Q: The target is ribosomal silencing factor RsfS from Lachnospiraceae, and the binder is a 70-residue minibinder.
Target sequence: MANTLDIAKFIKKTLEEKKGENIDIIDISNVSIIADYFVVASASNLTQLEAMKKDLEEKLYREYQMDPKDVEGRRSSTWVLLDYGDIVIHLFTREARDFYNLERIWKDGKMIEA
Starting binder, the first parent: QELEERQIEEILALIMELARKLMELRKKLKKLEEEEEEDEELLEELEEEEEEIETDLRILIYLAKKLINR

Modelled complex:
Amino acid sequence: MANTLDIAKFIKKTLEEKKGENIDIIDISNVSIIADYFVVASASNLTQLEAMKKDLEEKLYREYQMDPKDVEGRRSSTWVLLDYGDIVIHLFTREARDFYNLERIWKDGKMIEA
Amino acid sequence: QELEERQIEEILALIMELARKLMELRKKLKKLEEEEEEDEELLEELEEEEEEIETDLRILIYLAKKLINR
């Protein structure tokens, strides 16, 4: 049985194969109750973002029999959220990612382990 | 504790900013829809912007709820 980090790495690999940009895995387990990991990625356009979303849903189902608990965002959305429980995936266009700077909100928490 | 409060505060600030933008956009849409000769291209553009803001707002609210609901 794959552990949560292995699944997060699989998600990152899937996004890389779809040419996702700046793909970060953020361990938030010690600083937030939302999930264990955020996976954050950028797409260069909405068509690529939708392709990334569809490929993730397909491969997570095929490889891990996982369906999302919730999906926010539609085909033309500049920000899509896929909630898999212990892992929450954020897909952005570049501009939306810079505007929200979401990983910064949770990045400070990782350093609290020290 | 302190980090959770900062996370909540930052998300709420984004929610308030988007809510303000959405209110202004809806005022523009209502005014445009009341005109006898509607600019269909502009109306469609503003409706697409409205949907984008609504989606982003739903995501922010979703995250805020998870932070508040343990």
Everything said here, structures and outcomes alike, is computed by a structure prediction model, and no experiment has checked it. In the first round, would one anticipate the Ile11→Phe + Ile59→Thr variant to bind the target less well than the parent?

A: Yes, weaker binding is predicted, so the parent stays. On the binder's first helix, Phe11 keeps Ile11's contact with target Trp106 and adds Ile105. On the second, Thr59 still touches Glu72, Trp79 and Leu81, as Ile59 did. Nearby, binder Gln7 loses its hydrogen bond to Trp106. Thr59 is smaller and more polar than isoleucine, which may cost hydrophobic contact, but the two replacements can't be separated.

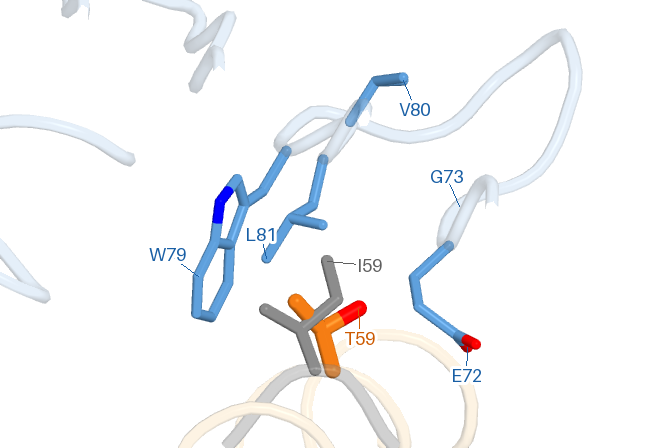
Ile59→Thr beside target residues Glu72, Gly73, Trp79, Val80 and Leu81, with the old side chain gray, the new one orange and the target blue. The close-ups each come from a single predicted structure, whose polar contacts are dashed; the text goes by what most predictions agree on, which may be fewer bonds.

Q: Suppose Leu14→Glu + Glu52→Arg + Leu60→Tyr + Asn69→Leu were introduced into the same parent. What would happen to its binding?

A: It would probably weaken greatly, and the parent is kept. The model finds no placement it trusts for this variant, so there are no new contacts to read. In the parent, Leu14 lies against target Tyr100, Leu60 against Trp79, and Glu52 hydrogen-bonds to Thr78; Asn69 has no steady contact. Glu14 would put a charge where a greasy side chain meets an aromatic ring, a plausible part of the loss.

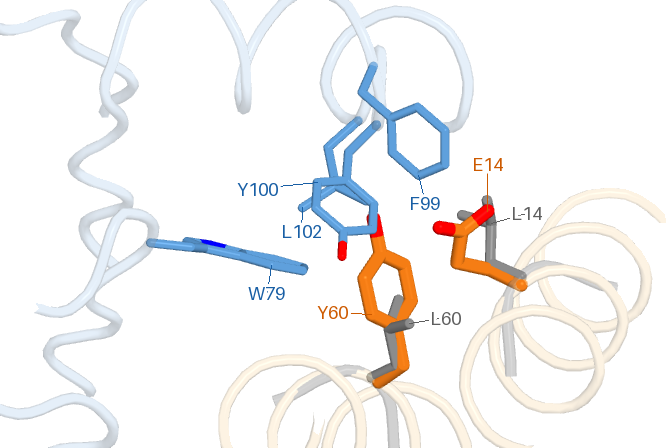
Leu60→Tyr and Leu14→Glu, laid onto the earlier design's pose, near target Trp79, Phe99, Tyr100 and Leu102.

Q: Classify the Lys21→Arg + Leu63→Phe variant as affinity-enhancing, affinity-reducing or neutral toward the target.

A: Affinity-reducing, by prediction, so neither replacement is carried forward. Arg21, on the first helix, now rests on target Phe99, which Lys21 only grazed. On the second helix, Leu63 touches Trp79, Leu81 and His90; Phe63 gives up Trp79 but reaches Ile34, Phe38 and Trp106. Elsewhere Gln7 loses its hydrogen bond to Trp106, and Tyr62 its contact with Asp70. Those losses may matter, but the contacts don't settle why the variant falls behind.

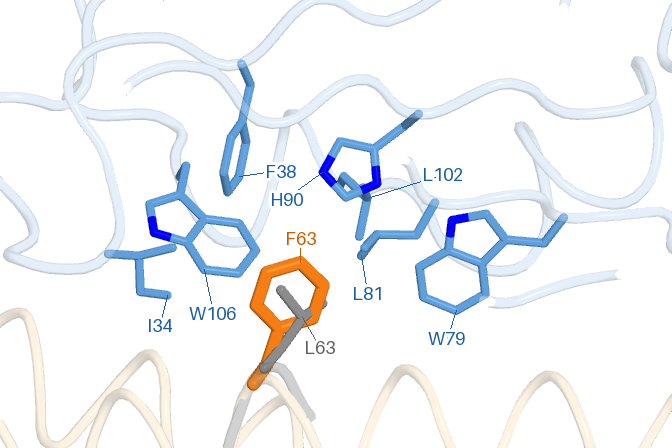
Leu63→Phe near target Ile34, Phe38, Trp79, Leu81, His90, Leu102 and Trp106.

Q: Hypothetically, would Glu17→Ile + Leu18→Asp + Tyr62→Lys + Leu63→Phe make this binder worse at binding the target or better?

A: Much worse, the model predicts, and the parent stands. No reliable pose emerges. The parent's Leu18 sits on target Tyr100, Tyr62 touches Asp70, Leu81 and Asp83 with a hydrogen bond to Asp83, and Leu63 covers Trp79, Leu81 and His90. Glu17 barely meets Phe99. With four replacements at once and no dependable contacts afterward, the cause stays open.

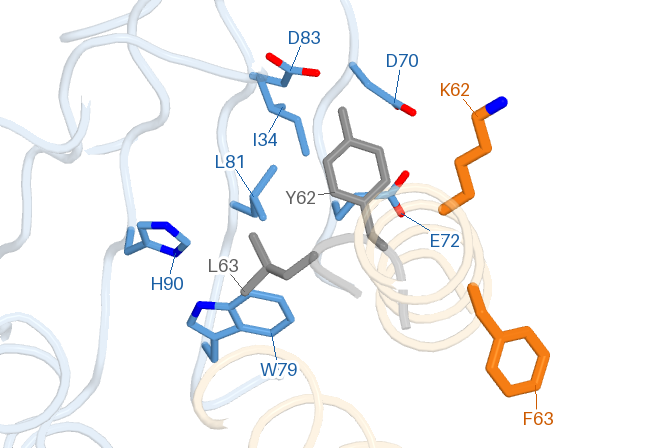
Tyr62→Lys and Leu63→Phe near target Ile34, Asp70, Glu72, Trp79, Leu81, Asp83 and His90.

Q: Would one anticipate the Lys21→Met + Glu51→Pro variant to bind less well than the parent?

A: No, comparable binding is predicted, and the parent is retained. Glu51, on the second helix, forms a salt bridge with target Arg74; uncharged Pro51 merely brushes that residue. Met21 loses even the faint touch on Phe99. Binder Arg58 trades its salt bridge with Glu72 for simple contact. The near-tie suggests that the Glu51–Arg74 pair contributes little in this parent, unless the other replacement hides a cost.

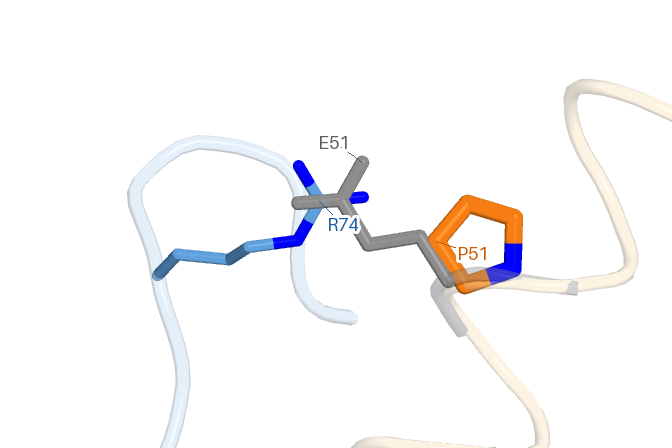
Glu51→Pro beside target Arg74.

Q: Suppose Glu48→Ile + Glu52→Gln were introduced. What would happen to binding?

A: It would likely improve, so both replacements enter the parent. On the second helix, Glu48 has no steady contact, while Ile48 lightly touches target Ser76. Glu52 hydrogen-bonds to Thr78; the side chain of Gln52 instead hydrogen-bonds to the backbone of Ser76. Glutamine keeps hydrogen-bonding ability without a negative charge, which may suit this polar stretch, though the gain can't be assigned to either replacement alone.

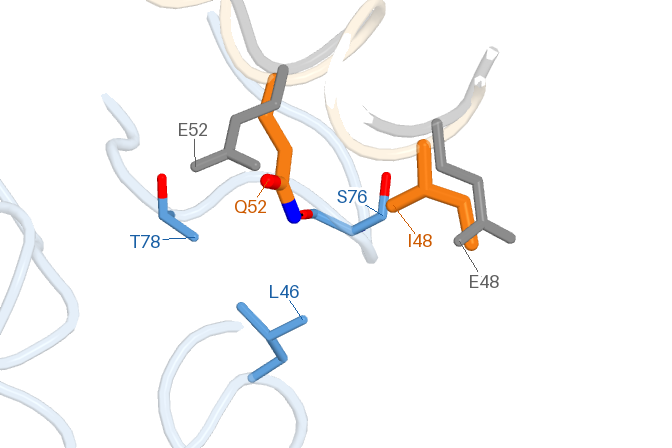
Glu52→Gln and Glu48→Ile near target Leu46, Ser76 and Thr78.

Q: With Ile48 and Gln52 in the parent, classify Leu3→Pro + Tyr62→Lys as affinity-enhancing, affinity-reducing or neutral.

A: Affinity-enhancing, by prediction, and both join the parent. Leu3, near the start of the first helix, rests on target Val31; Pro3 only skims Val31 and Asp108. Tyr62 gives up its hydrogen bond to Asp83, but Lys62 forms salt bridges with Asp70 and Glu72. Pairing a positive side chain with two acids is a likely source of the gain, though the same lysine was in the failed fourth-round combination.

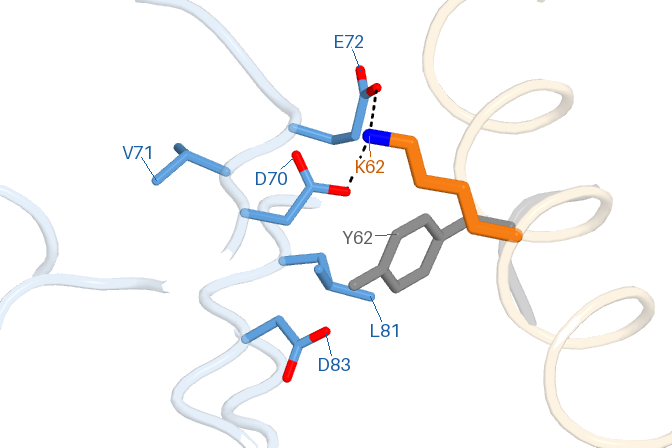
Tyr62→Lys near target Asp70, Val71, Glu72, Leu81 and Asp83.

Q: Hypothetically, would Leu18→Met + Asp56→Glu + Lys62→Glu + Leu67→Asp make the new parent worse at binding or better?

A: Much worse, by prediction, so nothing is carried forward. The model gives no trustworthy pose. In the parent, Leu18 meets target Tyr100, Asp56 touches Trp79 and hydrogen-bonds to Tyr100, Lys62 pairs with Asp70 and Glu72, and Leu67 lies on Ile34. Glu62 would set a negative charge near two acids, so repulsion probably contributes, but it is not isolated from the other three.

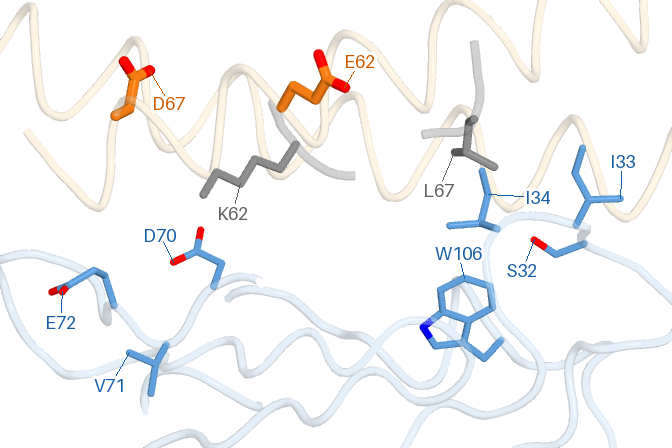
Lys62→Glu and Leu67→Asp near target Ser32, Ile33, Ile34, Asp70, Val71, Glu72 and Trp106.

Q: Would one anticipate the Ile11→Met + Leu14→Phe + Lys21→Glu + Ile59→Val variant to bind less well than the parent?

A: Yes, far weaker binding is predicted, and the parent stays. Again the pose can't be trusted. The parent's Ile11 contacts target Trp106, Leu14 contacts Tyr100, and Ile59 spans Glu72, Trp79 and Leu81; Lys21 hardly reaches Phe99. Three of the replacements are hydrophobic for hydrophobic, so loss of greasy character can't explain the result, and the available contacts don't either.

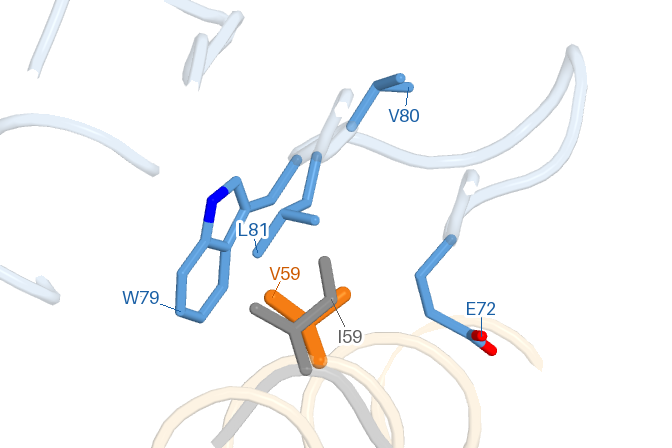
Ile59→Val near target Glu72, Trp79, Val80 and Leu81.

Q: Suppose Leu18→Asp + Glu37→Pro + Asp56→Pro + Leu63→Phe were introduced. What would happen to binding?

A: It would likely improve, and all four enter the parent. Asp18 still touches target Tyr100 and adds a hydrogen bond to it. Pro56 keeps contact with Trp79 and Tyr100 but loses Asp56's hydrogen bond. Pro37, in the loop, touches nothing steadily. Phe63 exchanges Trp79 for Ile34, Phe38, Leu81 and Trp106, while keeping His90. That wider aromatic contact may help, yet Phe63 reached the same residues in the weaker third-round variant, so it can't be the whole story.

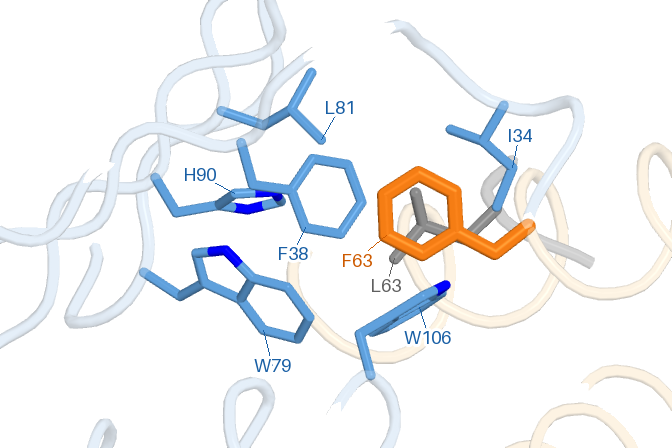
Leu63→Phe near target Ile34, Phe38, Trp79, Leu81, His90 and Trp106.

Q: Those four are now in the parent. Classify Gln7→Leu + Asp18→Trp as affinity-enhancing, affinity-reducing or neutral.

A: Strongly affinity-reducing, by prediction; the parent is unchanged. Gln7's side chain hydrogen-bonds to target Trp106 and to the backbone of Val31. Leu7 can do neither and keeps only Ile105. Trp18 touches Phe99 and Tyr100 but gives up Asp18's hydrogen bond to Tyr100. Losing these polar links is a reasonable suspect, with the shares of the two replacements unknown.

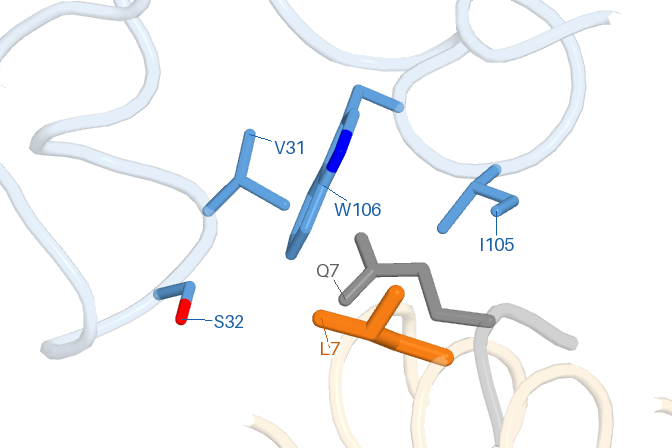
Gln7→Leu near target Val31, Ser32, Ile105 and Trp106.

Q: Hypothetically, would Pro3→Glu + Arg6→Ile + Ile11→Trp + Pro56→Phe make this binder worse at binding or better?

A: Much worse, the model predicts, so the parent remains. No pose is dependable. The parent's Pro3 touches target Asp108; Arg6 forms a salt bridge with Asp108 and hydrogen-bonds to the backbone of Arg104 and Ile105. Ile11 rests on Ile105 and Trp106, and Pro56 on Trp79 and Tyr100. Ile6 can't replace Arg6's charge, a likely cost, though three other changes accompany it.

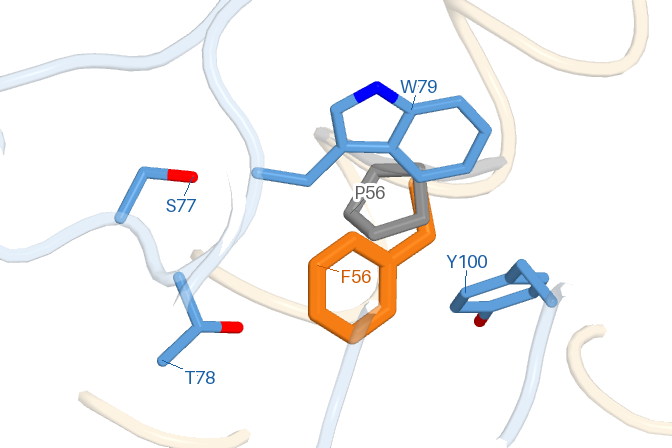
Pro56→Phe near target Ser77, Thr78, Trp79 and Tyr100.

Q: Would one anticipate the Glu51→Lys + Arg58→Tyr + Ile59→Asp + Leu60→Gln variant to bind less well than the parent?

A: Yes, far weaker binding is predicted, and none of it is kept. The pose is unreliable. In this parent, Glu51 hydrogen-bonds to target Ser76 and Ser77, Arg58 pairs with Glu72, Ile59 covers Glu72, Trp79 and Leu81, and Leu60 meets Trp79 and Tyr100. Asp59 would bring a negative charge to a mostly hydrophobic patch beside an acid, which probably hurts, but its share is unknown.

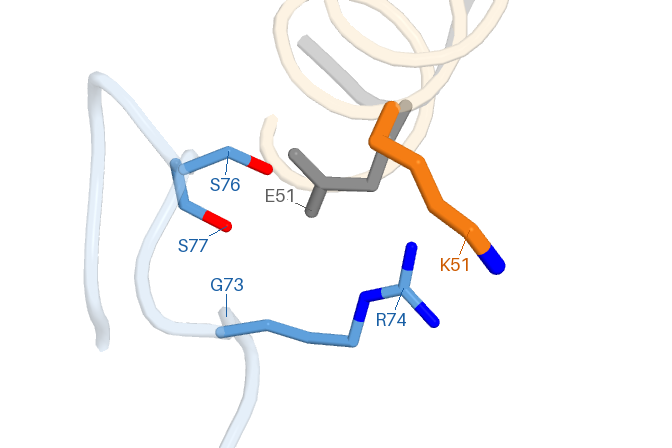
Glu51→Lys, laid onto the earlier design's pose, near target Gly73, Arg74, Ser76 and Ser77.

Q: Suppose Gln7→Asn + Glu51→Asn + Leu60→Phe + Phe63→Leu were introduced. What would happen to binding?

A: It would probably weaken greatly, so the parent holds. The model again offers no firm pose. At stake are Gln7's hydrogen bonds to target Trp106 and the Val31 backbone, Glu51's to Ser76 and Ser77, Leu60's contact with Trp79 and Tyr100, and Phe63's broad contact from Ile34 to Trp106. Asn7 is shorter than glutamine and may not reach as far, but no single replacement can be blamed.

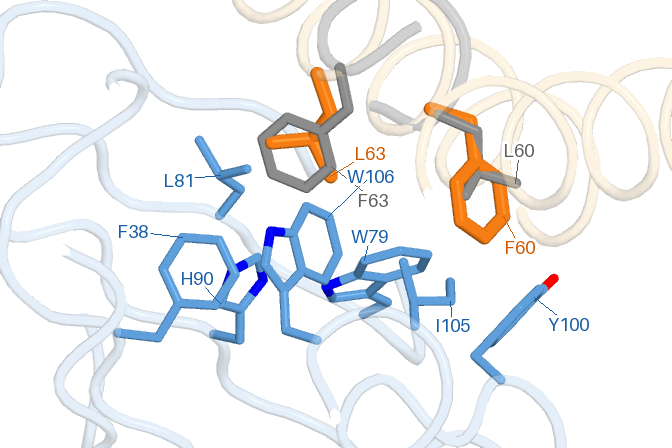
Phe63→Leu and Leu60→Phe near target Phe38, Trp79, Leu81, His90, Tyr100, Ile105 and Trp106.

Q: Classify Leu60→Ala + Leu67→Ile as affinity-enhancing, affinity-reducing or neutral.

A: Strongly affinity-reducing, by prediction, and the parent stays. Ala60 has no steady contact, whereas Leu60 touches target Trp79 and Tyr100. Ile67 keeps Leu67's contact with Ile34. Lys62 gains a salt bridge with Asp83, but on the first helix Pro3 loses Asp108, Ile11 loses Ile105 and Leu14 loses Phe99. Alanine's small size makes the lost contact at 60 the likelier cause, without proving it.

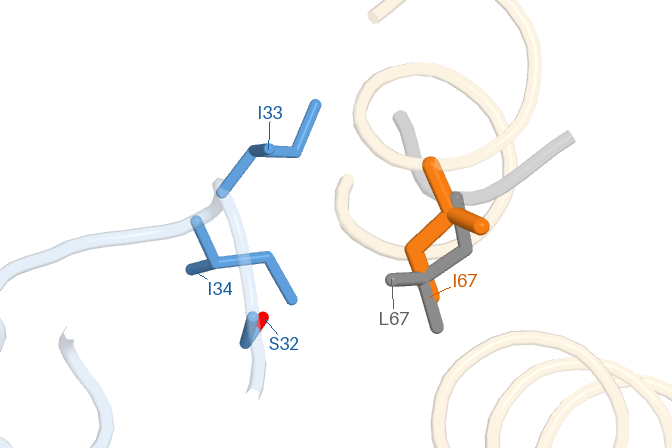
Leu67→Ile near target Ser32, Ile33 and Ile34.

Q: Hypothetically, would Arg6→Lys + Leu14→Glu + Gln52→Arg + Arg58→Lys make this binder worse at binding or better?

A: Much worse, by prediction, and the parent is kept. There is no trustworthy pose. Lys6 and Lys58 preserve the positive charges that face target Asp108 and Glu72. Glu14, however, would put a charge against Phe99 and Tyr100, and Arg52 would replace the glutamine that hydrogen-bonds to the Ser76 backbone. The second round also joined Glu14 with Arg52 and fared as badly, so either could be responsible.

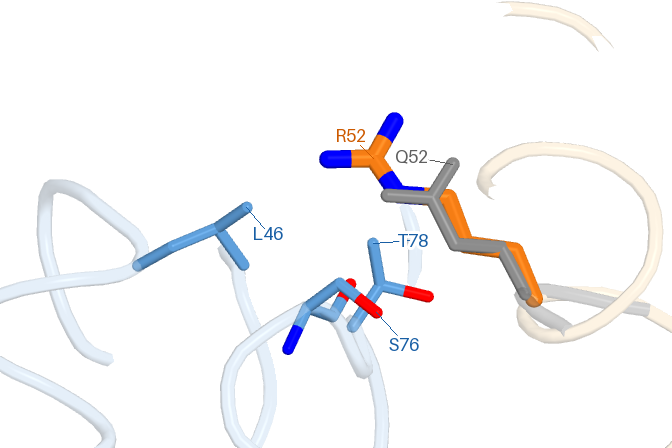
Gln52→Arg, laid onto the earlier design's pose, near target Leu46, Ser76 and Thr78.

Q: Which design is best overall?

A: The parent formed in the tenth round, predicted to bind far better than the start. It carries Pro3, Asp18, Pro37, Ile48, Gln52, Pro56, Lys62 and Phe63.
Final binder: QEPEERQIEEILALIMEDARKLMELRKKLKKLEEEEPEDEELLEELEIEEEQIETPLRILIKFAKKLINR

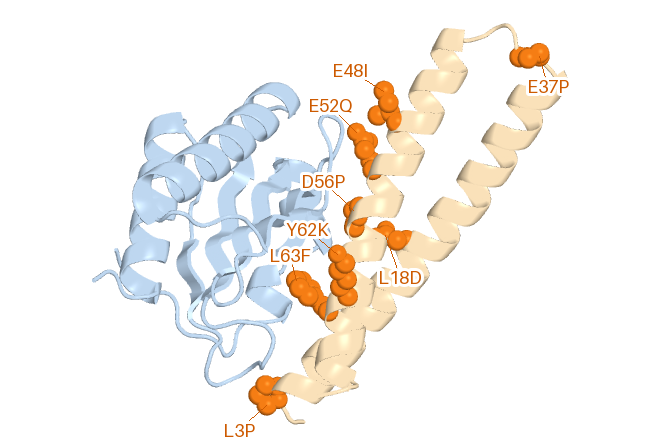
The whole final complex, with the target pale blue, the binder pale orange and the side chains that differ from the start shown as orange spheres.

Q: What does this target want from a binder?

A: The predictions favor a hydrophobic core flanked by matched polar contacts. Ile11 and Leu14 on the first helix, and Ile59, Leu60 and Leu67 on the second, meet target Ile34, Trp79, Leu81, Phe99, Tyr100, Ile105 and Trp106. Every variant that altered any of these fell behind, even with another hydrophobic side chain, though always alongside other changes. Keeping them is the safer choice, and charges there look especially risky.

Around that core, positive side chains suit the target's acids: Arg6 at Asp108, Arg58 and Lys62 at Glu72, Lys62 also at Asp70, and Lys66, never altered, at Asp83. An acid at 62 is best avoided. Gln7 and Gln52 favor side chains that can hydrogen-bond; leucine or asparagine at 7, and arginine at 52, appeared only in much weaker variants.

Some positions depend on their company. Asp18, Lys62 and Phe63 belong to the best design, yet each also appeared in a losing combination. Pro56 is favored over the glutamate and phenylalanine tried there, again only in mixed sets. Position 51 tolerated proline early on, while lysine and asparagine came with large losses later. These are leads to test one at a time, not settled rules.